Designing a minibinder against a DUF1801 domain-containing protein from Microbacteriaceae

The target is a DUF1801 domain-containing protein from Microbacteriaceae, and the binder is a 91-residue helical minibinder. All structures and effects here are computed; nothing has been measured at the bench.

Target sequence: MAKPVDVSGTLDELDHPLRADIDEVRALVMGINPDISEQWKWNAPTFSYGGDYLFTFHLRPTDYLHLVVHHPDAPSVASELLEGDYKDGRRMIFLRGHDDVQARRDELERVIRELVRRTRER
Starting design: MSEEEEYERFVKPVVKALEKVGLSKEDVESLVVFPVDVTDIIEELIEGNEEEARRILKALLEYLSEEKGIELDEDAIFEELVRIAAEIKAQ

Predicted starting complex, target first:
């Protein structure tokens, strides 16, 4: 079994141009519920709760943040943040700069809390 | 780039090439709709970044194995993606 990957240490090595915004989103998400876990998976920070994934960062873009929401109930959550109409149920969140992260912070938190609630109530 | 141009340039060649490797339609669709998909890989290959392209492919195949129970041959898929990227670049 490979040694657990340190997400922050791996991000240090990547030196992503949007590292400060990535960390802000990570801190926001991890602050929602103590049982949310973070791991390095699929080449990015990946967040999960209660056996369901919440979202995975897509880090290849360097001038905006792209969150891939692949929680099974993502299609049922109403939010302007959730873009796409993918048949497999995934949805996308795009955050375009520090100001956008700040402006949409409360709605992002609401979306993640709703996904957590849906997992908990199964 | 228009949605039709993106389909013709990246999606259609990938679908055709992967069907030749013997993948089911469902397997091919999984490769183009997951959070990190073959379009990222093709773009890295076009840019000459073979190591990064392989890292992305490995992550995609790990996702498919763990979440969908789909097992695909990394080397076989990568070889086809290199061929596809070269064909696209030549256009």

In the modelled complex, the starting design meets the target through helices 3 and 4 and the loop before helix 3. On helix 3, the binder's E43, E44 and E47 pair with the target's R60, while D40 hydrogen-bonds to H58. On helix 4, A59, E62, Y63 and E67 lie against the target's W42, E66 pairs with K41, and the backbone of R55 hydrogen-bonds to N43. In the loop, V33 sits on D88, and its backbone hydrogen-bonds to R90. This is the first current lead.

Q: I wonder if you could help me understand the effect of D40T/Y63F on how well the binder recognises the target. D40 hydrogen-bonds to H58 and rests on R60; Y63 lies on W42.
A: Recognition is predicted to suffer badly, and the current lead stays. The model finds no trustworthy placement for this mutant, so there are no new contacts to read. One likely factor is that threonine lacks the negative charge D40 offers beside H58 and R60, though the two substitutions can't be separated.

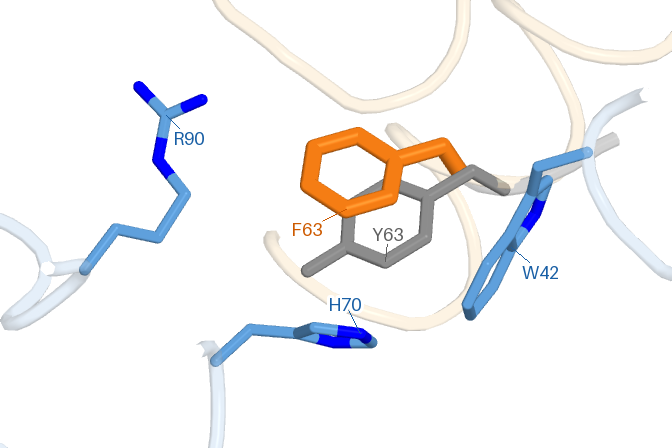
Close-up of Y63F, with the old side chain gray, the new one orange and the target's W42, H70 and R90 blue. The close-ups each come from a single predicted structure, whose polar contacts are dashed; the discussion ignores those that don't recur across predictions.

Q: Would Y63V/E67R likely compromise the hold of the binder on the target? Y63 sits against W42, and E67 against W42 and Y53.
A: Yes, a plain loss of binding is predicted, so the current lead is kept. The mutant's position on the target is too uncertain to interpret. Valine has no aromatic ring to set against W42, which may be part of the cause.

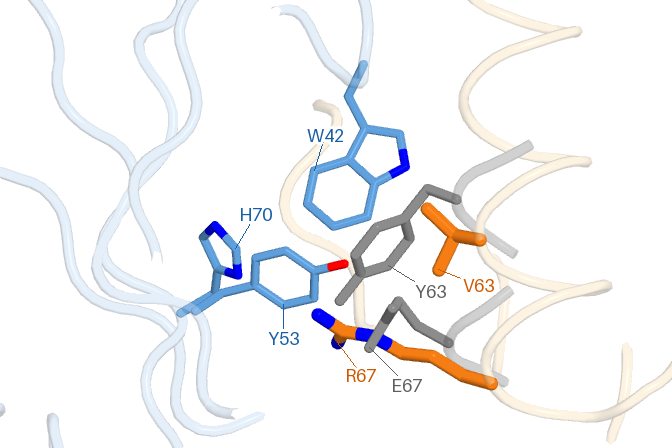
Close-up of Y63V and E67R, with the target's W42, Y53 and H70.

Q: Thinking about E47L/R55Y/I56V/Y63I for the binder. Worth it? E47 forms a salt bridge with R60, R55 holds N43 through its backbone, I56 only grazes N43, and Y63 covers W42.
A: Probably not; binding is predicted to fall a long way, and the current lead is unchanged. The model can't settle on how this mutant docks. Leucine can't pair with R60's charge as E47 does, a plausible contributor among four substitutions.

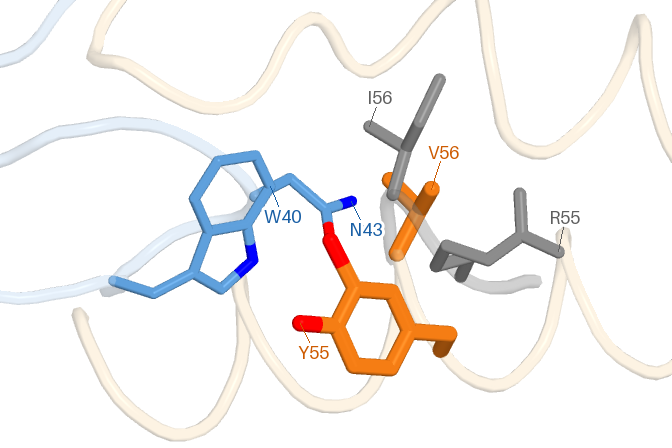
Close-up of R55Y and I56V, with the target's W40 and N43.

Q: I wonder if you could explain what E44I/E66M does to recognition of the target. Both glutamates form salt bridges, E44 with R60 and E66 with K41.
A: Recognition is predicted to suffer severely, and the current lead stands. No reliable arrangement emerges for the mutant. Isoleucine and methionine can neither pair with a positive charge nor hydrogen-bond through their side chains, so R60 and K41 probably each lose a partner.

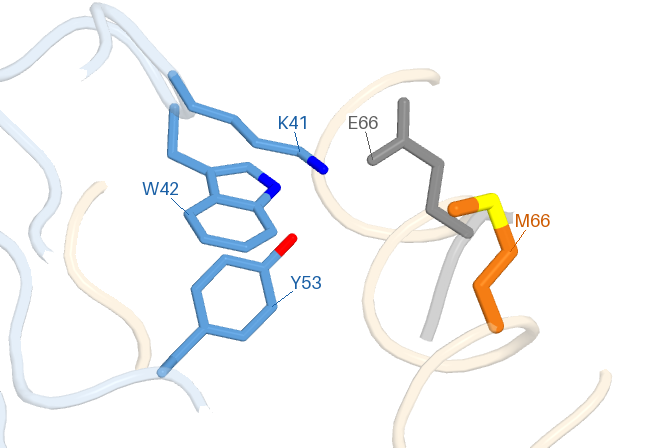
Close-up of E66M, with the target's K41, W42 and Y53.

Q: Would F34D/D40H/E44W/R55L likely weaken the binder's hold? F34 makes only slight contact with R90. D40 bonds to H58, E44 pairs with R60, and R55's backbone bonds to N43.
A: Yes, the hold is predicted to be much weaker, and the current lead remains. The mutant's pose is not dependable. Losing two acids near H58 and R60 may matter, but the share of each substitution is unknown.

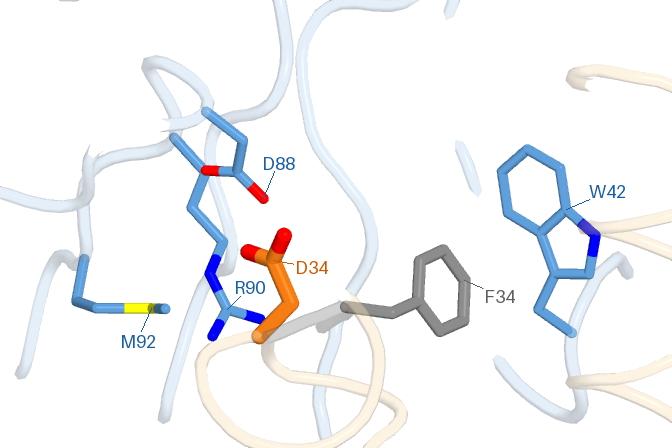
Close-up of F34D, with the variant laid onto the earlier design's pose and the target's W42, D88, R90 and M92 drawn.

Q: Thinking about E66Q/E67V. Worth it? E66 pairs with K41, and E67 lies on W42 and Y53.
A: Not for binding; almost no change is predicted, and the current lead keeps both glutamates. Q66 now hydrogen-bonds to K41, and V67 still covers W42 and Y53. Elsewhere, V33 gains Y86 and D40 a salt bridge with R60, while E47 loses its salt bridge with R60 and R55 its contacts with N43. Presumably the swap is tolerated because each new side chain still engages the same target residues.

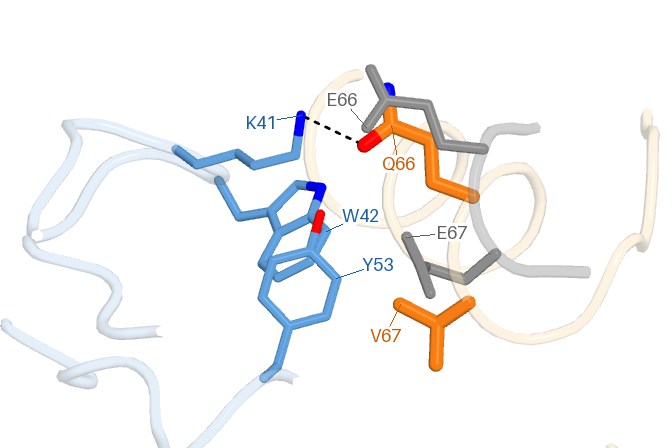
Close-up of E66Q and E67V, with the target's K41, W42 and Y53.

Q: Could you help me understand how E44R/Y63I affects recognition? E44 pairs with R60, and Y63 rests on W42.
A: Recognition is predicted to suffer heavily, leaving the current lead in place. The model offers no firm pose. Arginine at 44 would bring a positive charge towards the positive R60, so repulsion is a likely contributor, alongside whatever Y63I costs.

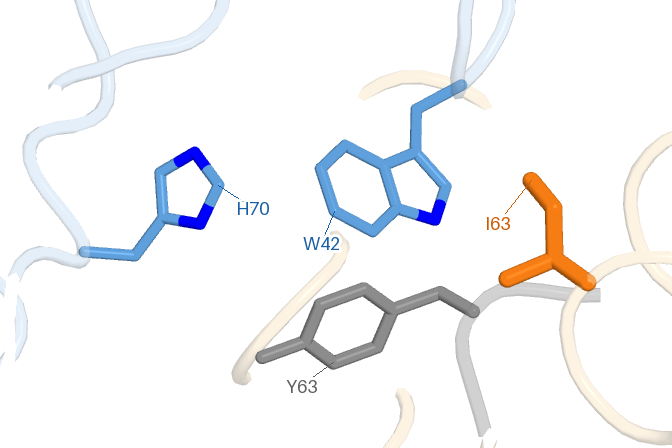
Close-up of Y63I, with the target's W42 and H70.

Q: Would E3M/F34G/D37T/I56D likely compromise the hold? E3 and D37 have no steady contact with the target, F34 only brushes R90, and I56 only brushes N43.
A: Unlikely; the hold is predicted to tighten plainly, and this mutant becomes the current lead with all four substitutions. D56 now hydrogen-bonds to N43, and G34 lies lightly near H58, H66, V68 and R90. P35 gains contact with T56, and E66 with Y53. Aspartate probably suits the polar N43 better than isoleucine did, but the gain belongs to the set.

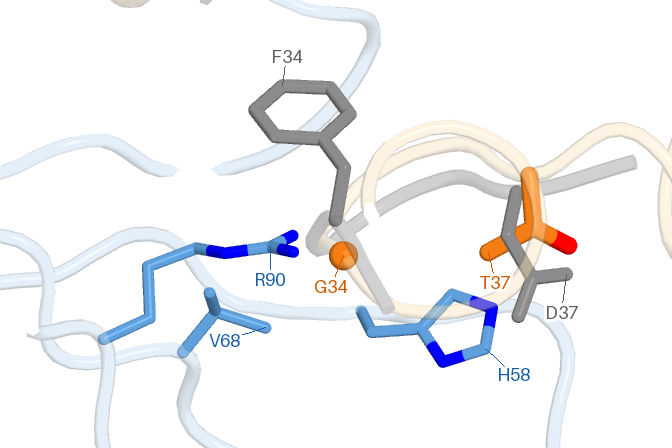
Close-up of F34G and D37T, with the old binder laid onto the new pose and the target's H58, V68 and R90 drawn.

Q: Thinking about E6R on helix 1. Worth it? E6 has no steady contact with the target.
A: Probably, yes. A large gain in binding is predicted, and E6R joins the current lead. R6 itself only lightly touches H58, R60 and Y64. Meanwhile the backbones of M1 and S2 hydrogen-bond to D63, and M3 settles on Y64. As the only substitution, E6R earns the credit, perhaps mostly through this better-anchored N-terminus; R6's own contacts look too slight to explain it.

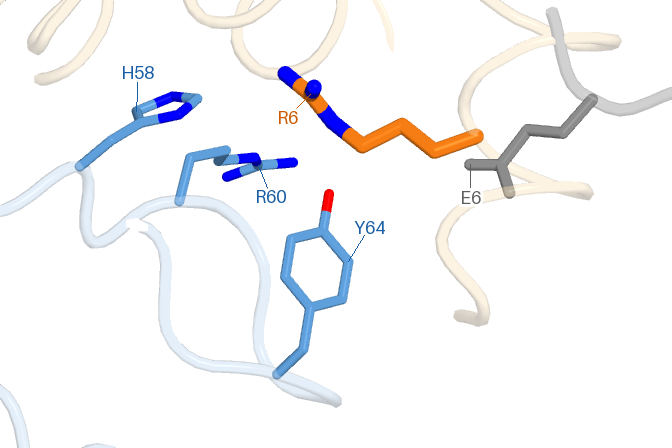
Close-up of E6R, with the old binder laid onto the new pose and the target's H58, R60 and Y64 drawn.

Q: I wonder what R6Q/P35S/E44Y/E67N does to recognition. R6 lightly touches H58, R60 and Y64; P35 covers W42, T56 and V68; E44 now just grazes R60; E67 lies on W42 and Y53 and hydrogen-bonds to H70.
A: Recognition is predicted to suffer greatly, so the current lead is retained. The binder shifts on the target. Q6 loses steady contact, S35 only grazes R90, and N67 only grazes W42 and Y53, though Y44 lies on R60. V33 gains D88 and V36 gains H58, but the N-terminal contacts with D63 and Y64 vanish. That lost anchoring may be a main cost, though four substitutions are mixed here.

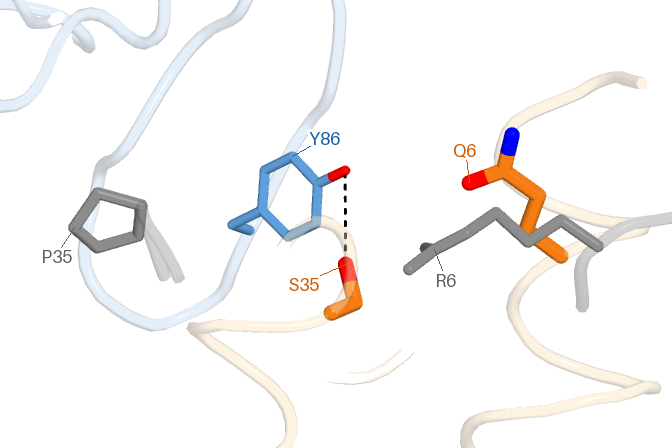
Close-up of P35S and R6Q, with the old binder laid onto the new pose and the target's Y86 drawn.

Q: Would E29R/D40S/E43D/R55K likely loosen the binder's grip? E29 lies on Y86, D40 bonds to H58, E43 pairs with R60, and R55's backbone bonds to N43.
A: Yes, a much looser grip is predicted, and the current lead holds. The mutant's docking can't be trusted. Serine lacks D40's charge, which could weaken the contact with H58 and R60, but nothing here isolates it.

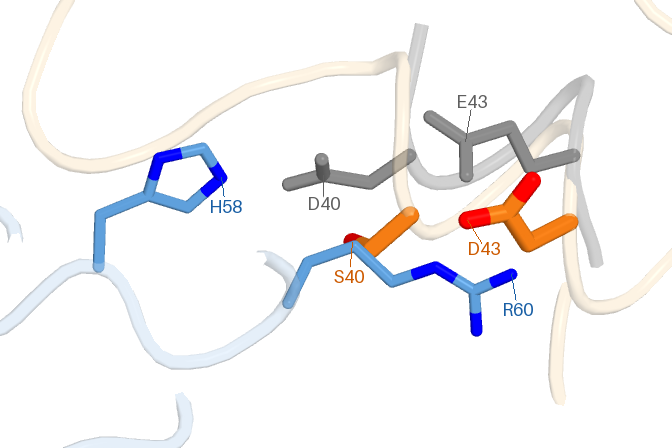
Close-up of D40S and E43D, with the variant laid onto the earlier design's pose and the target's H58 and R60 drawn.

Q: Thinking about E29R by itself. Worth it? E29 lies on Y86.
A: Probably not; binding is predicted to fall sharply, and the current lead keeps E29. R29 finds no steady contact. S2 loses its bond to D63, E43 its packing against R60, and R55 its backbone bond to N43. Arginine may be repelled by K87, the target residue next to Y86. This substitution alone is costly, so it could account for much of the previous mutant's fall.

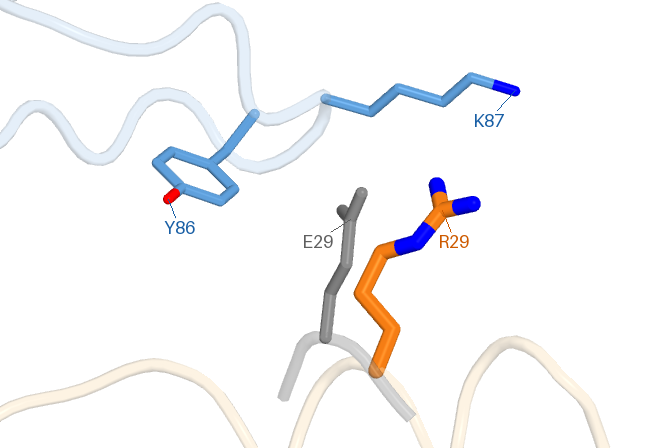
Close-up of E29R, with the target's Y86 and K87.

Q: Could you help me understand the effect of S30I/E62D on recognition? S30 slightly touches D88 and R90, and E62 slightly touches W42.
A: Recognition is predicted to improve plainly, and both substitutions enter the current lead. I30 touches the target as lightly as before, but D62 now hydrogen-bonds to W42 and packs against it, and Y63 gains a hydrogen bond to R90. The shorter acid seems to fit W42 better, though I30 may also contribute.

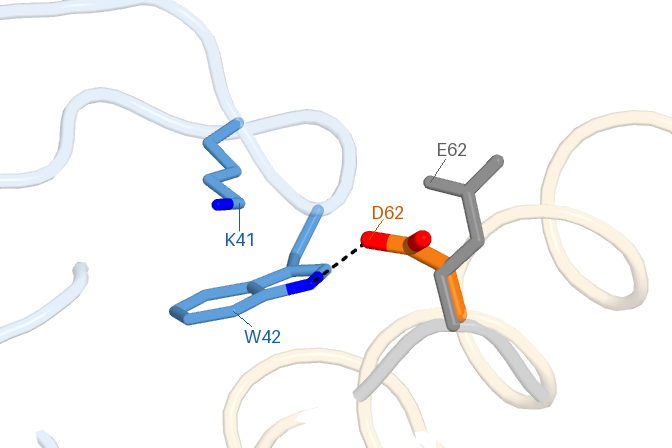
Close-up of E62D, with the target's K41 and W42.

Q: Would M1R/M3Y/E47N/Y63I likely compromise the hold? M1's backbone bonds to D63, M3 lies on Y64 and F94, E47 pairs with R60, and Y63 covers W42 and bonds to R90.
A: Yes, severely, by prediction; the current lead is unaltered. No clear pose results. Isoleucine has neither a ring for W42 nor a hydroxyl for R90, a probable part of the loss.

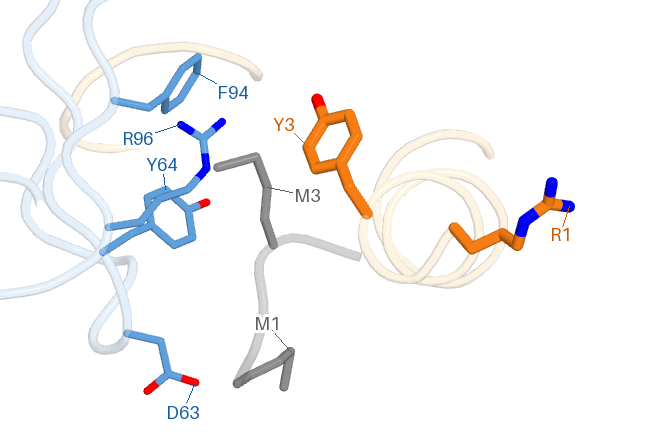
Close-up of M3Y and M1R, with the variant laid onto the earlier design's pose and the target's D63, Y64, F94 and R96 drawn.

Q: Thinking about V33S. Worth it? V33 lies on Y86 and M92, and its backbone bonds to R90.
A: Probably not; a large drop in binding is predicted, and V33 stays in the current lead. S33 keeps Y86 and the backbone bond and adds a side-chain hydrogen bond to R90, but loses M92, while Y63 loses its bond to R90. Serine is smaller and more polar, so it probably suits the greasy M92 poorly. Even so, the contacts hardly explain so large a drop.

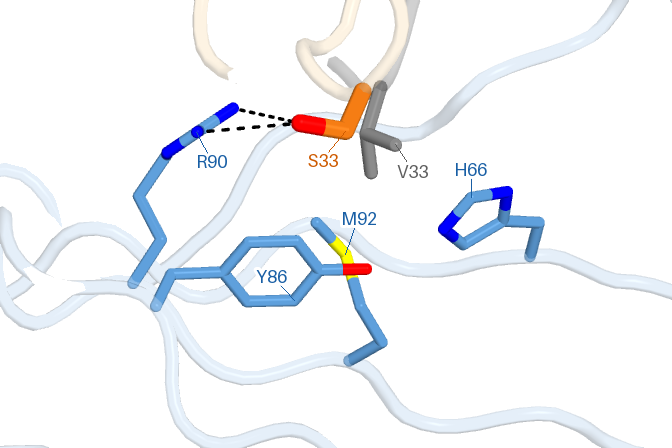
Close-up of V33S, with the target's H66, Y86, R90 and M92.

Q: I wonder how E26D/G34R/E43Q/E66R affects recognition. E26 grazes K87, and G34 lightly touches H58, H66, V68 and R90. E43 pairs with R60; E66 pairs with K41 and contacts W42 and Y53.
A: Recognition is predicted to suffer strongly, and the current lead carries on. The modelled placement is unreliable. New arginines near R90 and K41 probably bring like charges together, though the other two substitutions may add to the harm.

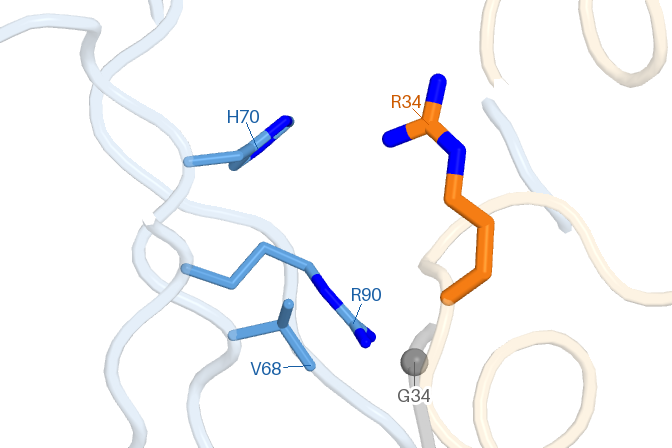
Close-up of G34R, with the target's V68, H70 and R90.

Q: Would S65N/K68F likely compromise the hold? S65 makes no steady contact; K68 pairs with D88 but has a like charge close to R90.
A: Yes, a much weaker hold is predicted, and the current lead persists. N65 still makes no steady contact. F68 lies on D88 and R90, while M1 loses its bond to D63 and M3 its contact with F94. Phenylalanine can't replace the charge pairing with D88, which may outweigh relief from R90.

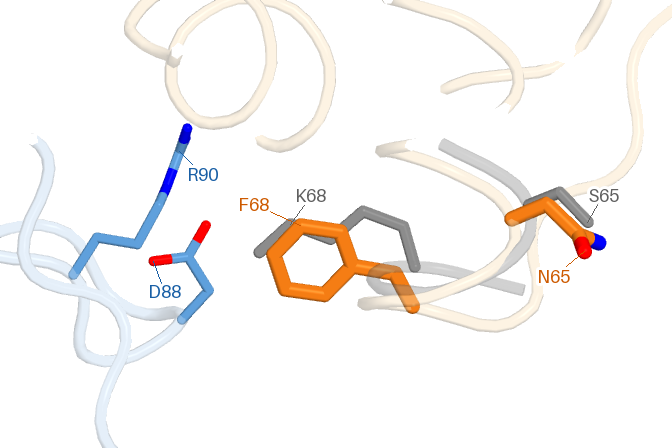
Close-up of K68F and S65N, with the target's D88 and R90.

Q: Thinking about T37N/D56H/D62S/E66Y. Worth it? T37 grazes H58, D56 bonds to N43, D62 bonds to W42 and lies on it, and E66 pairs with K41 and contacts W42 and Y53.
A: Probably not; binding is predicted to fall far, and the current lead is untouched. The mutant has no well-defined pose. Serine is smaller than aspartate and uncharged, so W42 may be held less well, but the damage can't be assigned.

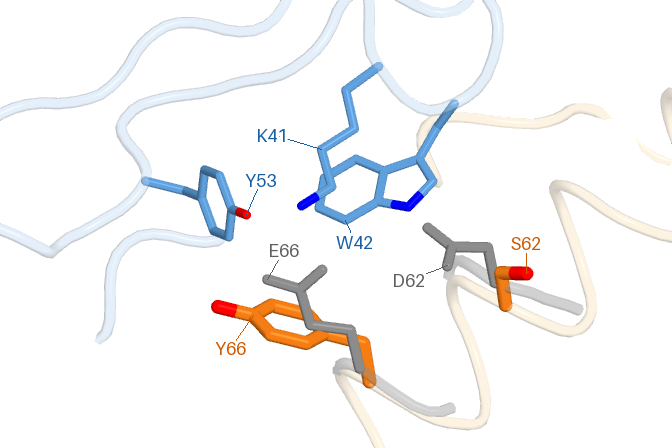
Close-up of E66Y and D62S, with the variant laid onto the earlier design's pose and the target's K41, W42 and Y53 drawn.

Q: Could you explain the effect of E26Q/T37S/R55H/D56N on recognition? E26 grazes K87, T37 grazes H58, R55's backbone bonds to N43, and D56 also bonds to N43.
A: Recognition is predicted to suffer markedly, and the current lead stays. Q26 and S37 lose their slight contacts. H55 and N56 both hydrogen-bond to N43, V36 gains W42, and E44 packs on R60. However, A59 loses N43, and Y63 loses its bond to R90. With so much retained, the contacts don't explain the size of the fall.

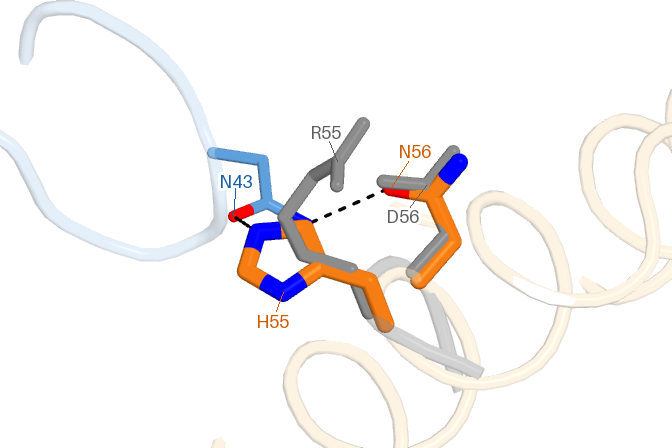
Close-up of R55H and D56N, with the target's N43.

The best design overall is therefore the lead carrying E3M/E6R/S30I/F34G/D37T/I56D/E62D, predicted to bind far better than the start, with a confidently modelled interface.

Final design: MSMEERYERFVKPVVKALEKVGLSKEDVEILVVGPVTVTDIIEELIEGNEEEARRDLKALLDYLSEEKGIELDEDAIFEELVRIAAEIKAQ

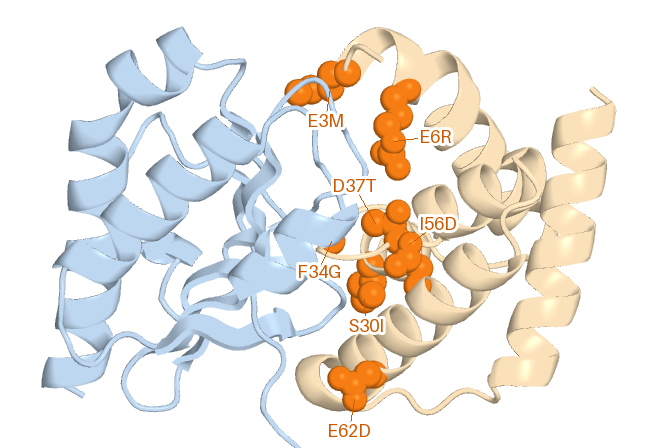
The whole final complex, with the target pale blue, the binder pale orange and the side chains that differ from the start shown as orange spheres.

What does this target want from a binder? The predictions favor acids on helix 3 facing its positive patch: D40 at H58 and R60, with E43, E44 and E47 around R60. Every mutant that replaces one of these falls, though always in company with other substitutions.

On helix 4, they favor an aromatic with a hydroxyl at 63, for W42 and R90, and short acids at 56 and 62, for N43 and W42. Position 66 needs a partner for K41: glutamate serves, and glutamine passed in the starting design. Position 67 should cover W42 and Y53, as glutamate or valine can. K68 is worth keeping for D88.

In the loop, V33 should stay oily for Y86 and M92, a lesson supported by a single substitution. Glycine at 34 and proline at 35 belong to the best design, but their own shares are unproven. At the N-terminus, R6 is the best-supported gain, accompanied by contacts from M1, S2 and M3 to D63, Y64 and F94.

What to avoid is extra positive charge facing K41, R60, K87 or R90. E29R is costly by itself, and arginine at 34, 44, 66 or 67 appears only in mutants that fall. R6 is the exception, so charge alone doesn't settle every position.